Substitutions in a nanobody against a Sedlin-family protein

The target was a Sedlin N-terminal conserved region-containing protein from Hexamita inflata, or possibly one domain of it. Its site consisted of two helices near the C-terminal end of the sequence, together with the adjoining loops.

Target sequence: MSAQVAILSKYETFIFSAQYNNKGQPETIDPMSQLFFYSLLDEIYIKINKQKTEEVSDYLLLNFAQNNGQKIHCYLTFSQNIMFLSISEDISVSDDLIRQFFFNFHKIYSIELLNPFYRDGAPVASEALLSDVSGIIMPIVGK

Starting nanobody (VHH) sequence: EVQLVESGGGLVQAGGSLRLSCVASGINVEENLLAWYRQPPGNERDWVATIFYDEISYADSVKGRFTVSRDNAKNTLYLQMNSLEPEDTATYYCWDITNLIWGQGTLVTVSS

Here is the predicted structure of the unmutated complex.
Amino acid sequence: MSAQVAILSKYETFIFSAQYNNKGQPETIDPMSQLFFYSLLDEIYIKINKQKTEEVSDYLLLNFAQNNGQKIHCYLTFSQNIMFLSISEDISVSDDLIRQFFFNFHKIYSIELLNPFYRDGAPVASEALLSDVSGIIMPIVGK
Amino acid sequence: EVQLVESGGGLVQAGGSLRLSCVASGINVEENLLAWYRQPPGNERDWVATIFYDEISYADSVKGRFTVSRDNAKNTLYLQMNSLEPEDTATYYCWDITNLIWGQGTLVTVSS
Repeated sequence: MSAQVAILSKYETFIFSAQYNNKGQPETIDPMSQLFFYSLLDEIYIKINKQKTEEVSDYLLLNFAQNNGQKIHCYLTFSQNIMFLSISEDISVSDDLIRQFFFNFHKIYSIELLNPFYRDGAPVASEALLSDVSGIIMPIVGK
Repeated sequence: EVQLVESGGGLVQAGGSLRLSCVASGINVEENLLAWYRQPPGNERDWVATIFYDEISYADSVKGRFTVSRDNAKNTLYLQMNSLEPEDTATYYCWDITNLIWGQGTLVTVSS
């Protein structure tokens, strides 16, 4: 397993969750990883509240946690959803490449929100989103 | 407006070499996350290589045979393809991942 991605809503429900191998192909999601993402929420909220008092607008938390041989990165959106990227420790990627991933992930996700029937916090079951995320994660998992 | 224009495709015998070019406008090839993809006939697009600053990575199927480079003065991304095999036959695309913009593609045919 090379990478997992997820979007956790401000209501603490998963909007999107996917797991990819080193060829960018979707795999069955490990539910233990989702439980671990939940376990990080208190620390994320504390860190973000601290950053608000420092007038930092970029809520990107690089290498925020490690679990089961994976490094976990987090990004808080303006709508207060949390994006997670969990990648194998064996993959050597720059901080700038991780920033680029979240920039593109947020962009792709935002396009899905343009659906006028989308309800805030609801899961997005989209083959297009799964495929688009596969494309933007390849620079990371293909290393 | 971001545009990517691939060129350099053609017919080549197995074992031969080609160099593809992707000329960019509206971006700097030095700064953007750029990739080469290919689409074999009747198949989906496959990742070939990625370049971001000094970070370059290749698909296992092309490692050692293909090389990505860029010429910042010409704002051009290159794919040097050596030891070509019939399985390399595909339309090759340049992709600016930073802006999510694809080029039109250039066809490479490798004959046995």

Residues are numbered sequentially along each chain, without an antibody scheme. At the start, the binder's CDR1 touched both helices, CDR2 reached from target S94 to K143, CDR3 lay along target Q100, N104 and K107, and framework W47 covered target M138 and G142. Every structure described here, and every gain, loss or lack of change, was computed rather than measured.

Trial 1 combined L33->V/N99->K, in CDR1 and CDR3, and was predicted to impair binding severely. Binder L33 had rested against target L97, Q100 and P139, while N99 only grazed target K107. The variant could not be placed reliably. Valine may have been too short, or the lysine repelled by K107, but the two effects could not be separated.

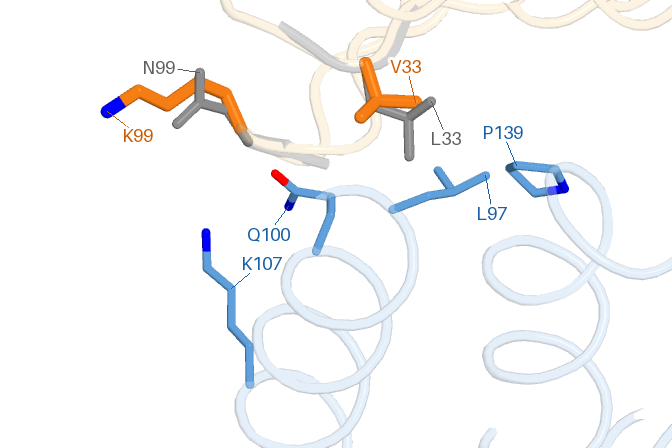
L33->V/N99->K overlaid on the earlier pose, with old side chains in gray, new ones in orange and target L97, Q100, K107 and P139 in blue. Throughout, dashed lines are the polar contacts of just the one model drawn; a bond that most other predictions lack is treated as absent in the text.

With T50->M/N99->Q in trial 2, computed binding went down sharply. T50, in CDR2, had sat against target P139, and no dependable pose remained after the change. Both replacements were longer, and methionine may have crowded the proline, though either could have been responsible.

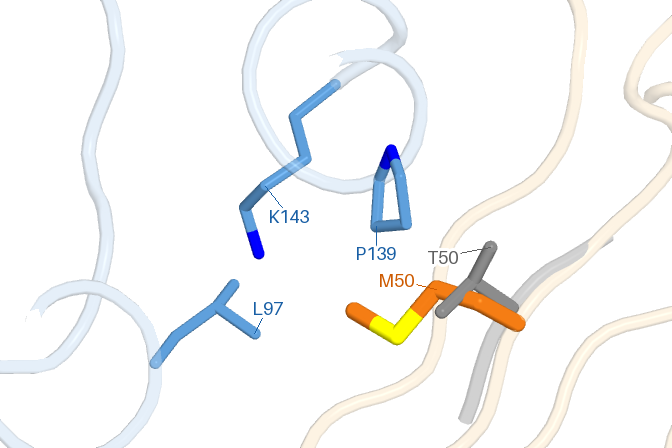
T50->M beside target L97, P139 and K143.

Trial 3, I97->M in CDR3, made the design far less likely to bind, by the model. Binder I97 had touched target P139 and hydrogen-bonded to target N104 through its backbone. Methionine offers the same backbone groups, so the lack of a clear pose suggests that isoleucine's compact, branched shape helped seat the loop.

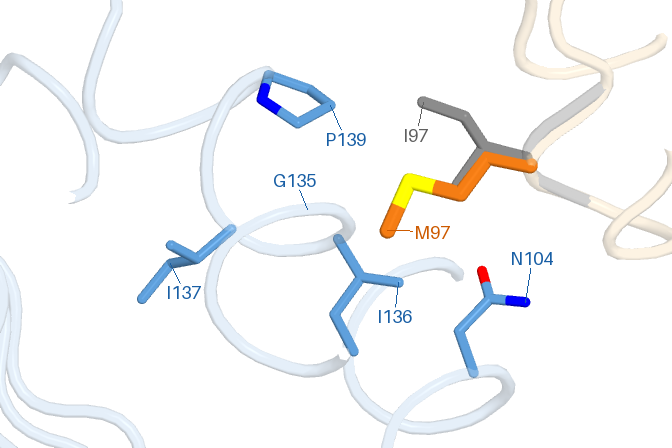
I97->M on the earlier pose, among target N104, G135, I136 and P139.

In trial 4, L100->Q in CDR3 was predicted to diminish binding greatly. The leucine had leaned on target K107, and the variant found no convincing placement. Lysine carries a long hydrocarbon stem beneath its charge, which probably suited leucine better than a polar amide.

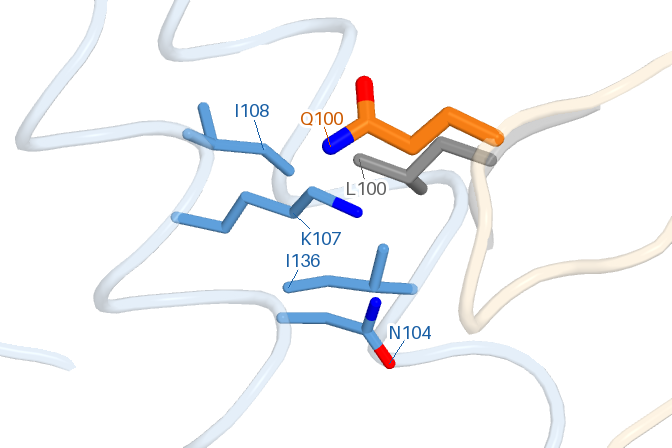
Binder L100->Q on the earlier pose, near target N104, K107, I108 and I136.

Trial 5 introduced N99->W, and computed binding fell steeply. Although the asparagine had hardly met target K107, the complex became uncertain with tryptophan. So faint a contact does not explain the loss; the large ring may have disturbed CDR3, where the neighboring residues held the target.

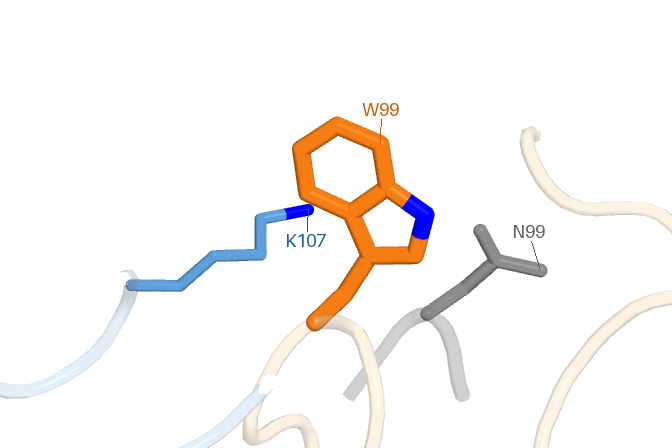
N99->W next to target K107.

N99->D, in trial 6, was predicted to improve binding. Aspartate only brushed target K107, just as asparagine had, so no new contact accounted for the gain. It added a negative charge with almost no change in shape, and attraction to the nearby lysine is a plausible reason. This variant became the running best.

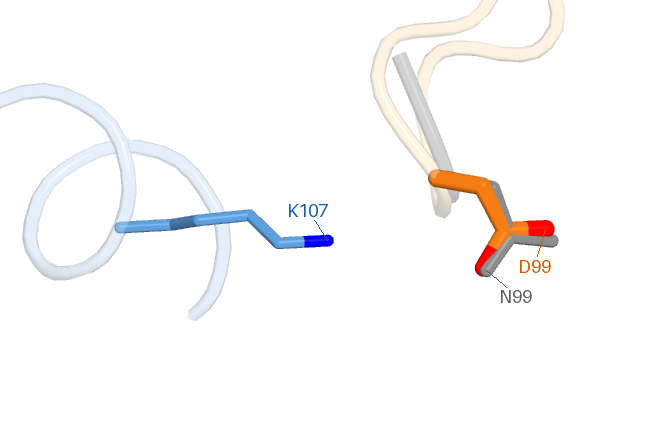
N99->D next to target K107.

Trial 7 made the substitution D99->T, which left the design less likely to bind than the running best, by the model. Threonine stayed at the fringe of target K107, and neighboring binder T98 lost its hydrogen bond to target Q100. Removing the charge, or adding a branch near the backbone, may have shifted the loop. D99 stayed.

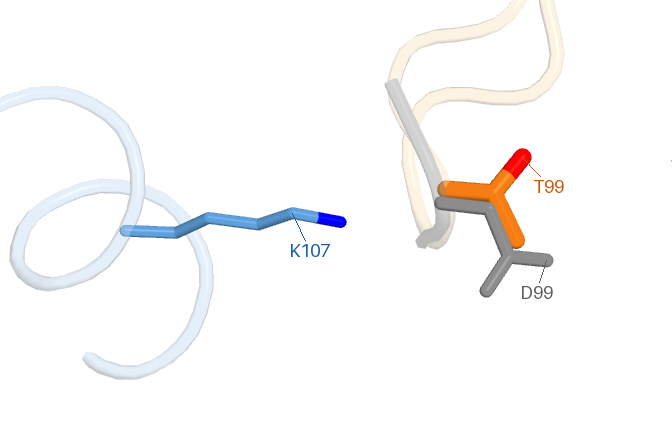
D99->T with target K107.

In trial 8, S57->G in CDR2 was predicted to boost binding strongly. Serine had lain against target K143, whereas glycine kept no lasting contact, but binder E55 gained packing against target S94. Removing the side chain, or freeing the backbone, may have let CDR2 settle more closely. G57 joined D99 in the running best.

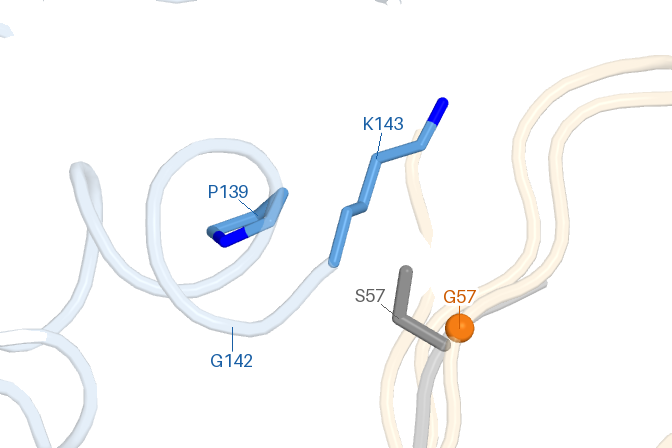
S57->G near target P139, G142 and K143.

Trial 9 tested F52->L in CDR2, and computed binding was essentially unchanged. Leucine covered target D96 and L97 as phenylalanine had, and binder Y53 picked up a contact with D96. The aromatic ring therefore seemed dispensable, but the running best retained F52.

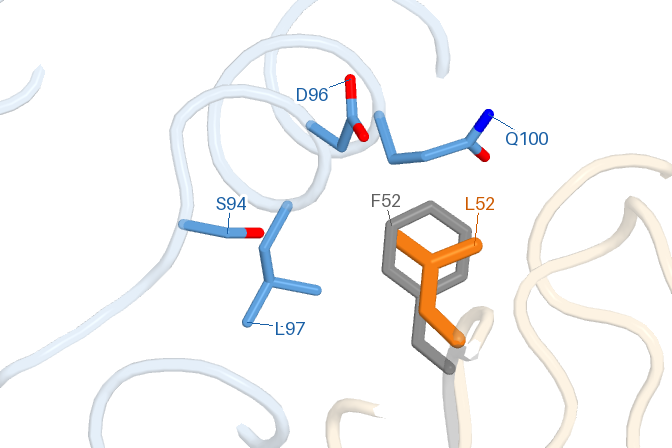
F52->L facing target S94, D96, L97 and Q100.

The pair L33->P/E55->L in trial 10 was predicted to impair binding heavily. Binder E55, in CDR2, had hydrogen-bonded to both the backbone and side chain of target S94, rested on S94 and L97, and formed a salt bridge with target K143. Leucine could supply none of those polar links, while proline probably compromised the packing of binder L33 across the two helices. No trustworthy pose emerged.

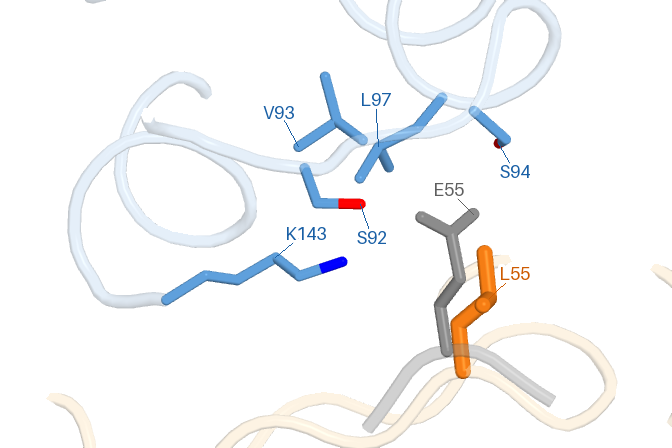
E55->L from the paired substitution, on the earlier pose near target S92, V93, S94, L97 and K143.

Trial 11 took E55->L alone, and computed binding again dropped a long way. The binder had no settled position even with L33 intact, so this substitution was sufficient for a large loss. Hydrophobic bulk apparently could not replace the bonds to target S94 and K143. The effect of the proline remained unknown.

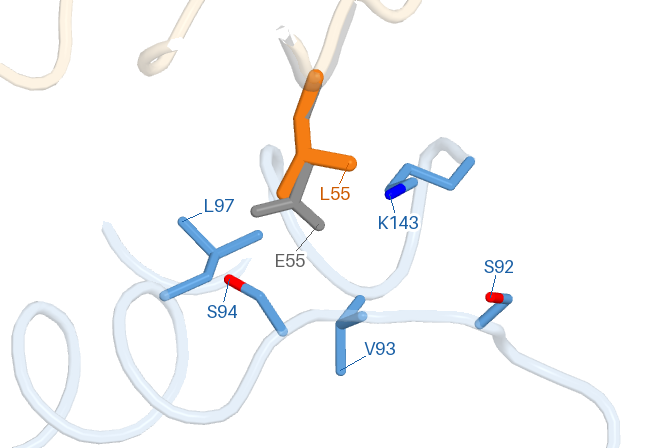
E55->L alone on the earlier pose, near target S94, L97 and K143.

After D99->Y in trial 12, the design was much less likely to bind, by the model. Tyrosine, like aspartate, merely skimmed target K107, so the contacts offered no explanation. Taken with tryptophan and threonine, the result suggested that this position favored a small acidic side chain and tolerated large rings poorly.

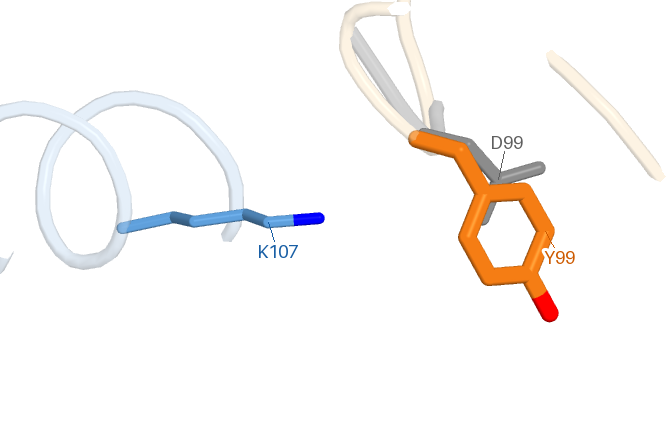
D99->Y alongside target K107.

Trial 13 joined T50->S/F52->L, and computed binding went up. Serine kept the contact with target P139, and leucine those with target D96 and L97. Binder W47 now reached P139 while binder I97 let go of it, and Y53 again met D96. Since F52->L alone had been neutral, the gain probably came from removing threonine's methyl group, by itself or together with the leucine. Both substitutions entered the running best.

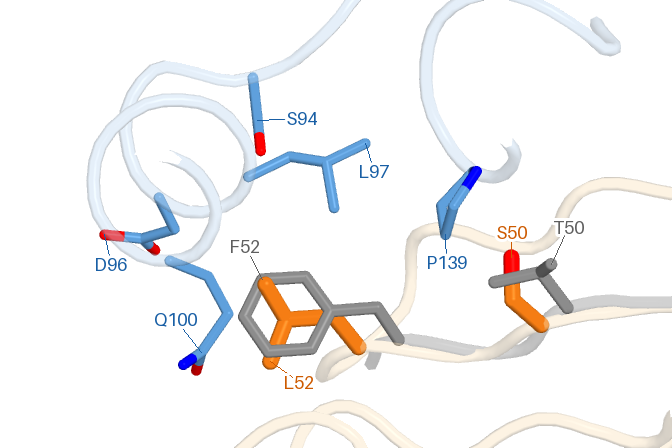
T50->S/F52->L with target S94, D96, L97, Q100 and P139.

In trial 14, S50->V/G57->P was predicted to diminish binding sharply. The pose shifted, with valine meeting target M138 instead of P139, and proline landing on P139 where glycine had only grazed K143. Binder L33 lost target Q100, L52 lost target D96, and framework Y37 lost a hydrogen bond to the backbone of target G135. Added bulk or stiffness may have levered the binder out of place, though neither substitution was tested alone.

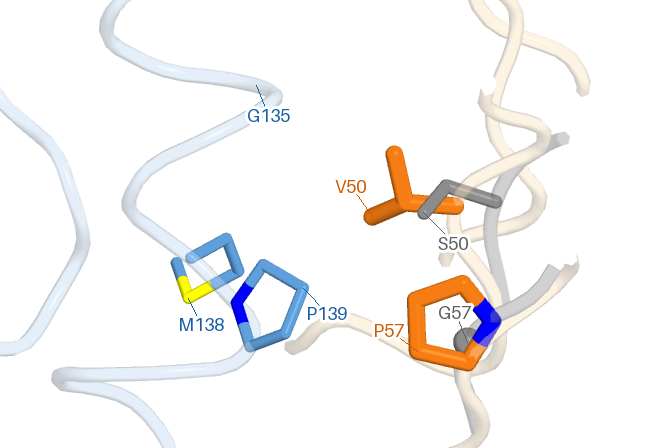
S50->V/G57->P, with the old binder overlaid on the new pose, near target G135, M138 and P139.

Trial 15 brought L33->Y/E55->Q and a large fall in computed binding. Binder L33 had been nestled against target L97 and Q100, and E55 tied to target S94 and K143; the variant had no reliable pose. Glutamine can hydrogen-bond but cannot form a salt bridge, and tyrosine may have been too large. Either could have caused the fall.

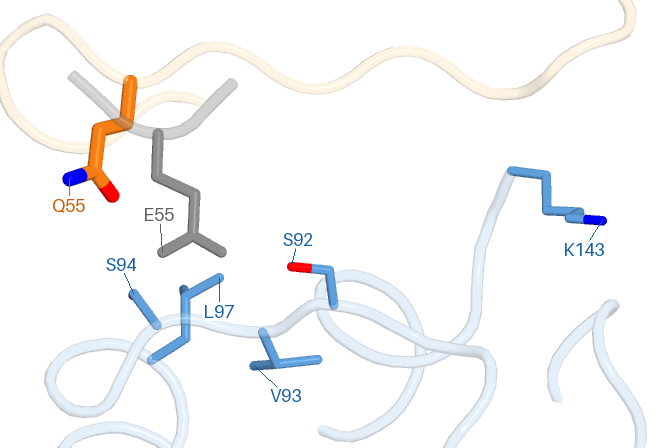
E55->Q near target S92, V93, S94, L97 and K143.

L33->I, in trial 16, was predicted to impair binding greatly. Leucine had fitted against target L97 and Q100, yet with its isomer the binder could not be positioned with any certainty. Isoleucine branches closer to the backbone, as valine does, so shape seemed to matter here beyond size and hydrophobicity.

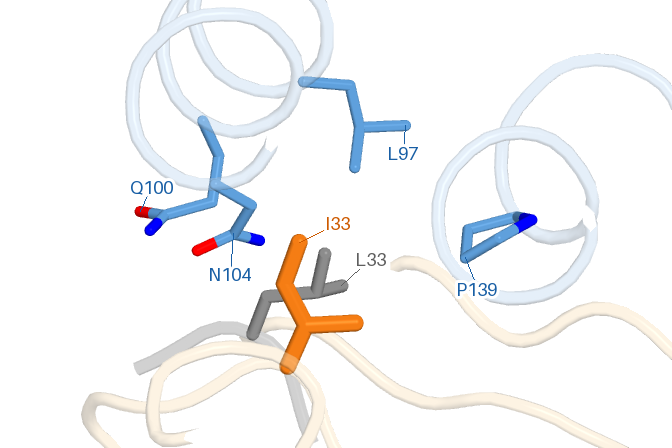
L33->I among target L97, Q100, N104 and P139.

Trial 17 tested L100->V, which made the design far less likely to bind, by the model. Binder L100 had spanned target K107 and I108, whereas valine scarcely reached K107. Binder I97 regained target P139, T98 met target F103, and D99 formed a salt bridge with K107, but these additions did not compensate. Together with the glutamine result, this suggested a need for both length and hydrophobicity.

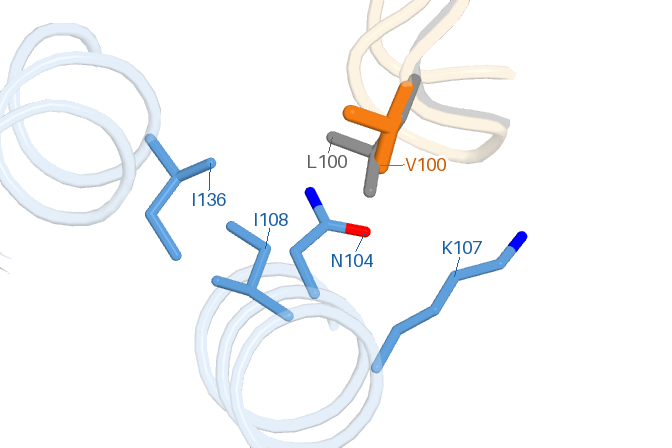
L100->V near target N104, K107, I108 and I136.

The overall best was the design from trial 13, carrying T50->S/F52->L/S57->G/N99->D. By the model, it was far more likely to bind than the starting nanobody, and its interface was predicted with confidence.

Final sequence: EVQLVESGGGLVQAGGSLRLSCVASGINVEENLLAWYRQPPGNERDWVASILYDEIGYADSVKGRFTVSRDNAKNTLYLQMNSLEPEDTATYYCWDITDLIWGQGTLVTVSS

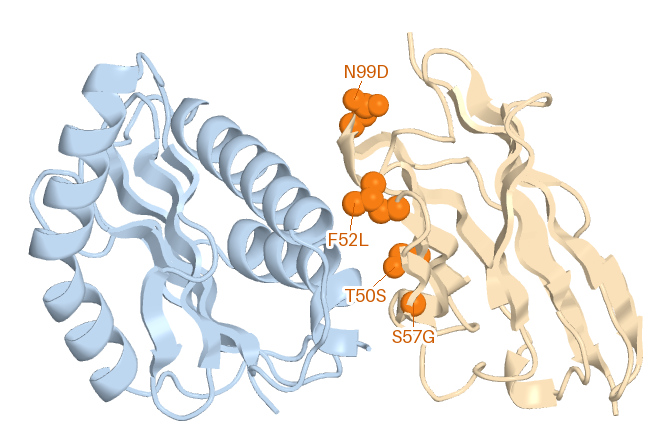
The whole final complex, with the target in pale blue, the binder in pale orange and the side chains that differ from the start as orange spheres.

For this target, the predictions favored a binder with leucine at position 33, against target L97 and Q100, and at position 100, against target K107 and I108. They favored glutamate at 55, linking target S94 and K143, and isoleucine at 97, whose backbone joined that of binder T98 in bonding to target N104. The binder's aromatic Y37, W47 and W95 lined the target helix running from G135 to G142, although they were never varied.

Around these anchors, the predictions preferred small residues: serine at binder position 50 against target P139, glycine at 57 near target K143, and aspartate at 99 near target K107. Position 52 accepted either leucine or phenylalanine. The changes to avoid, by the model, were large rings at 99, a shorter or polar side chain at 100, leucine in place of the acid at 55, added bulk at 50 and 57 together, and even such seemingly mild swaps as isoleucine at 33 or methionine at 97.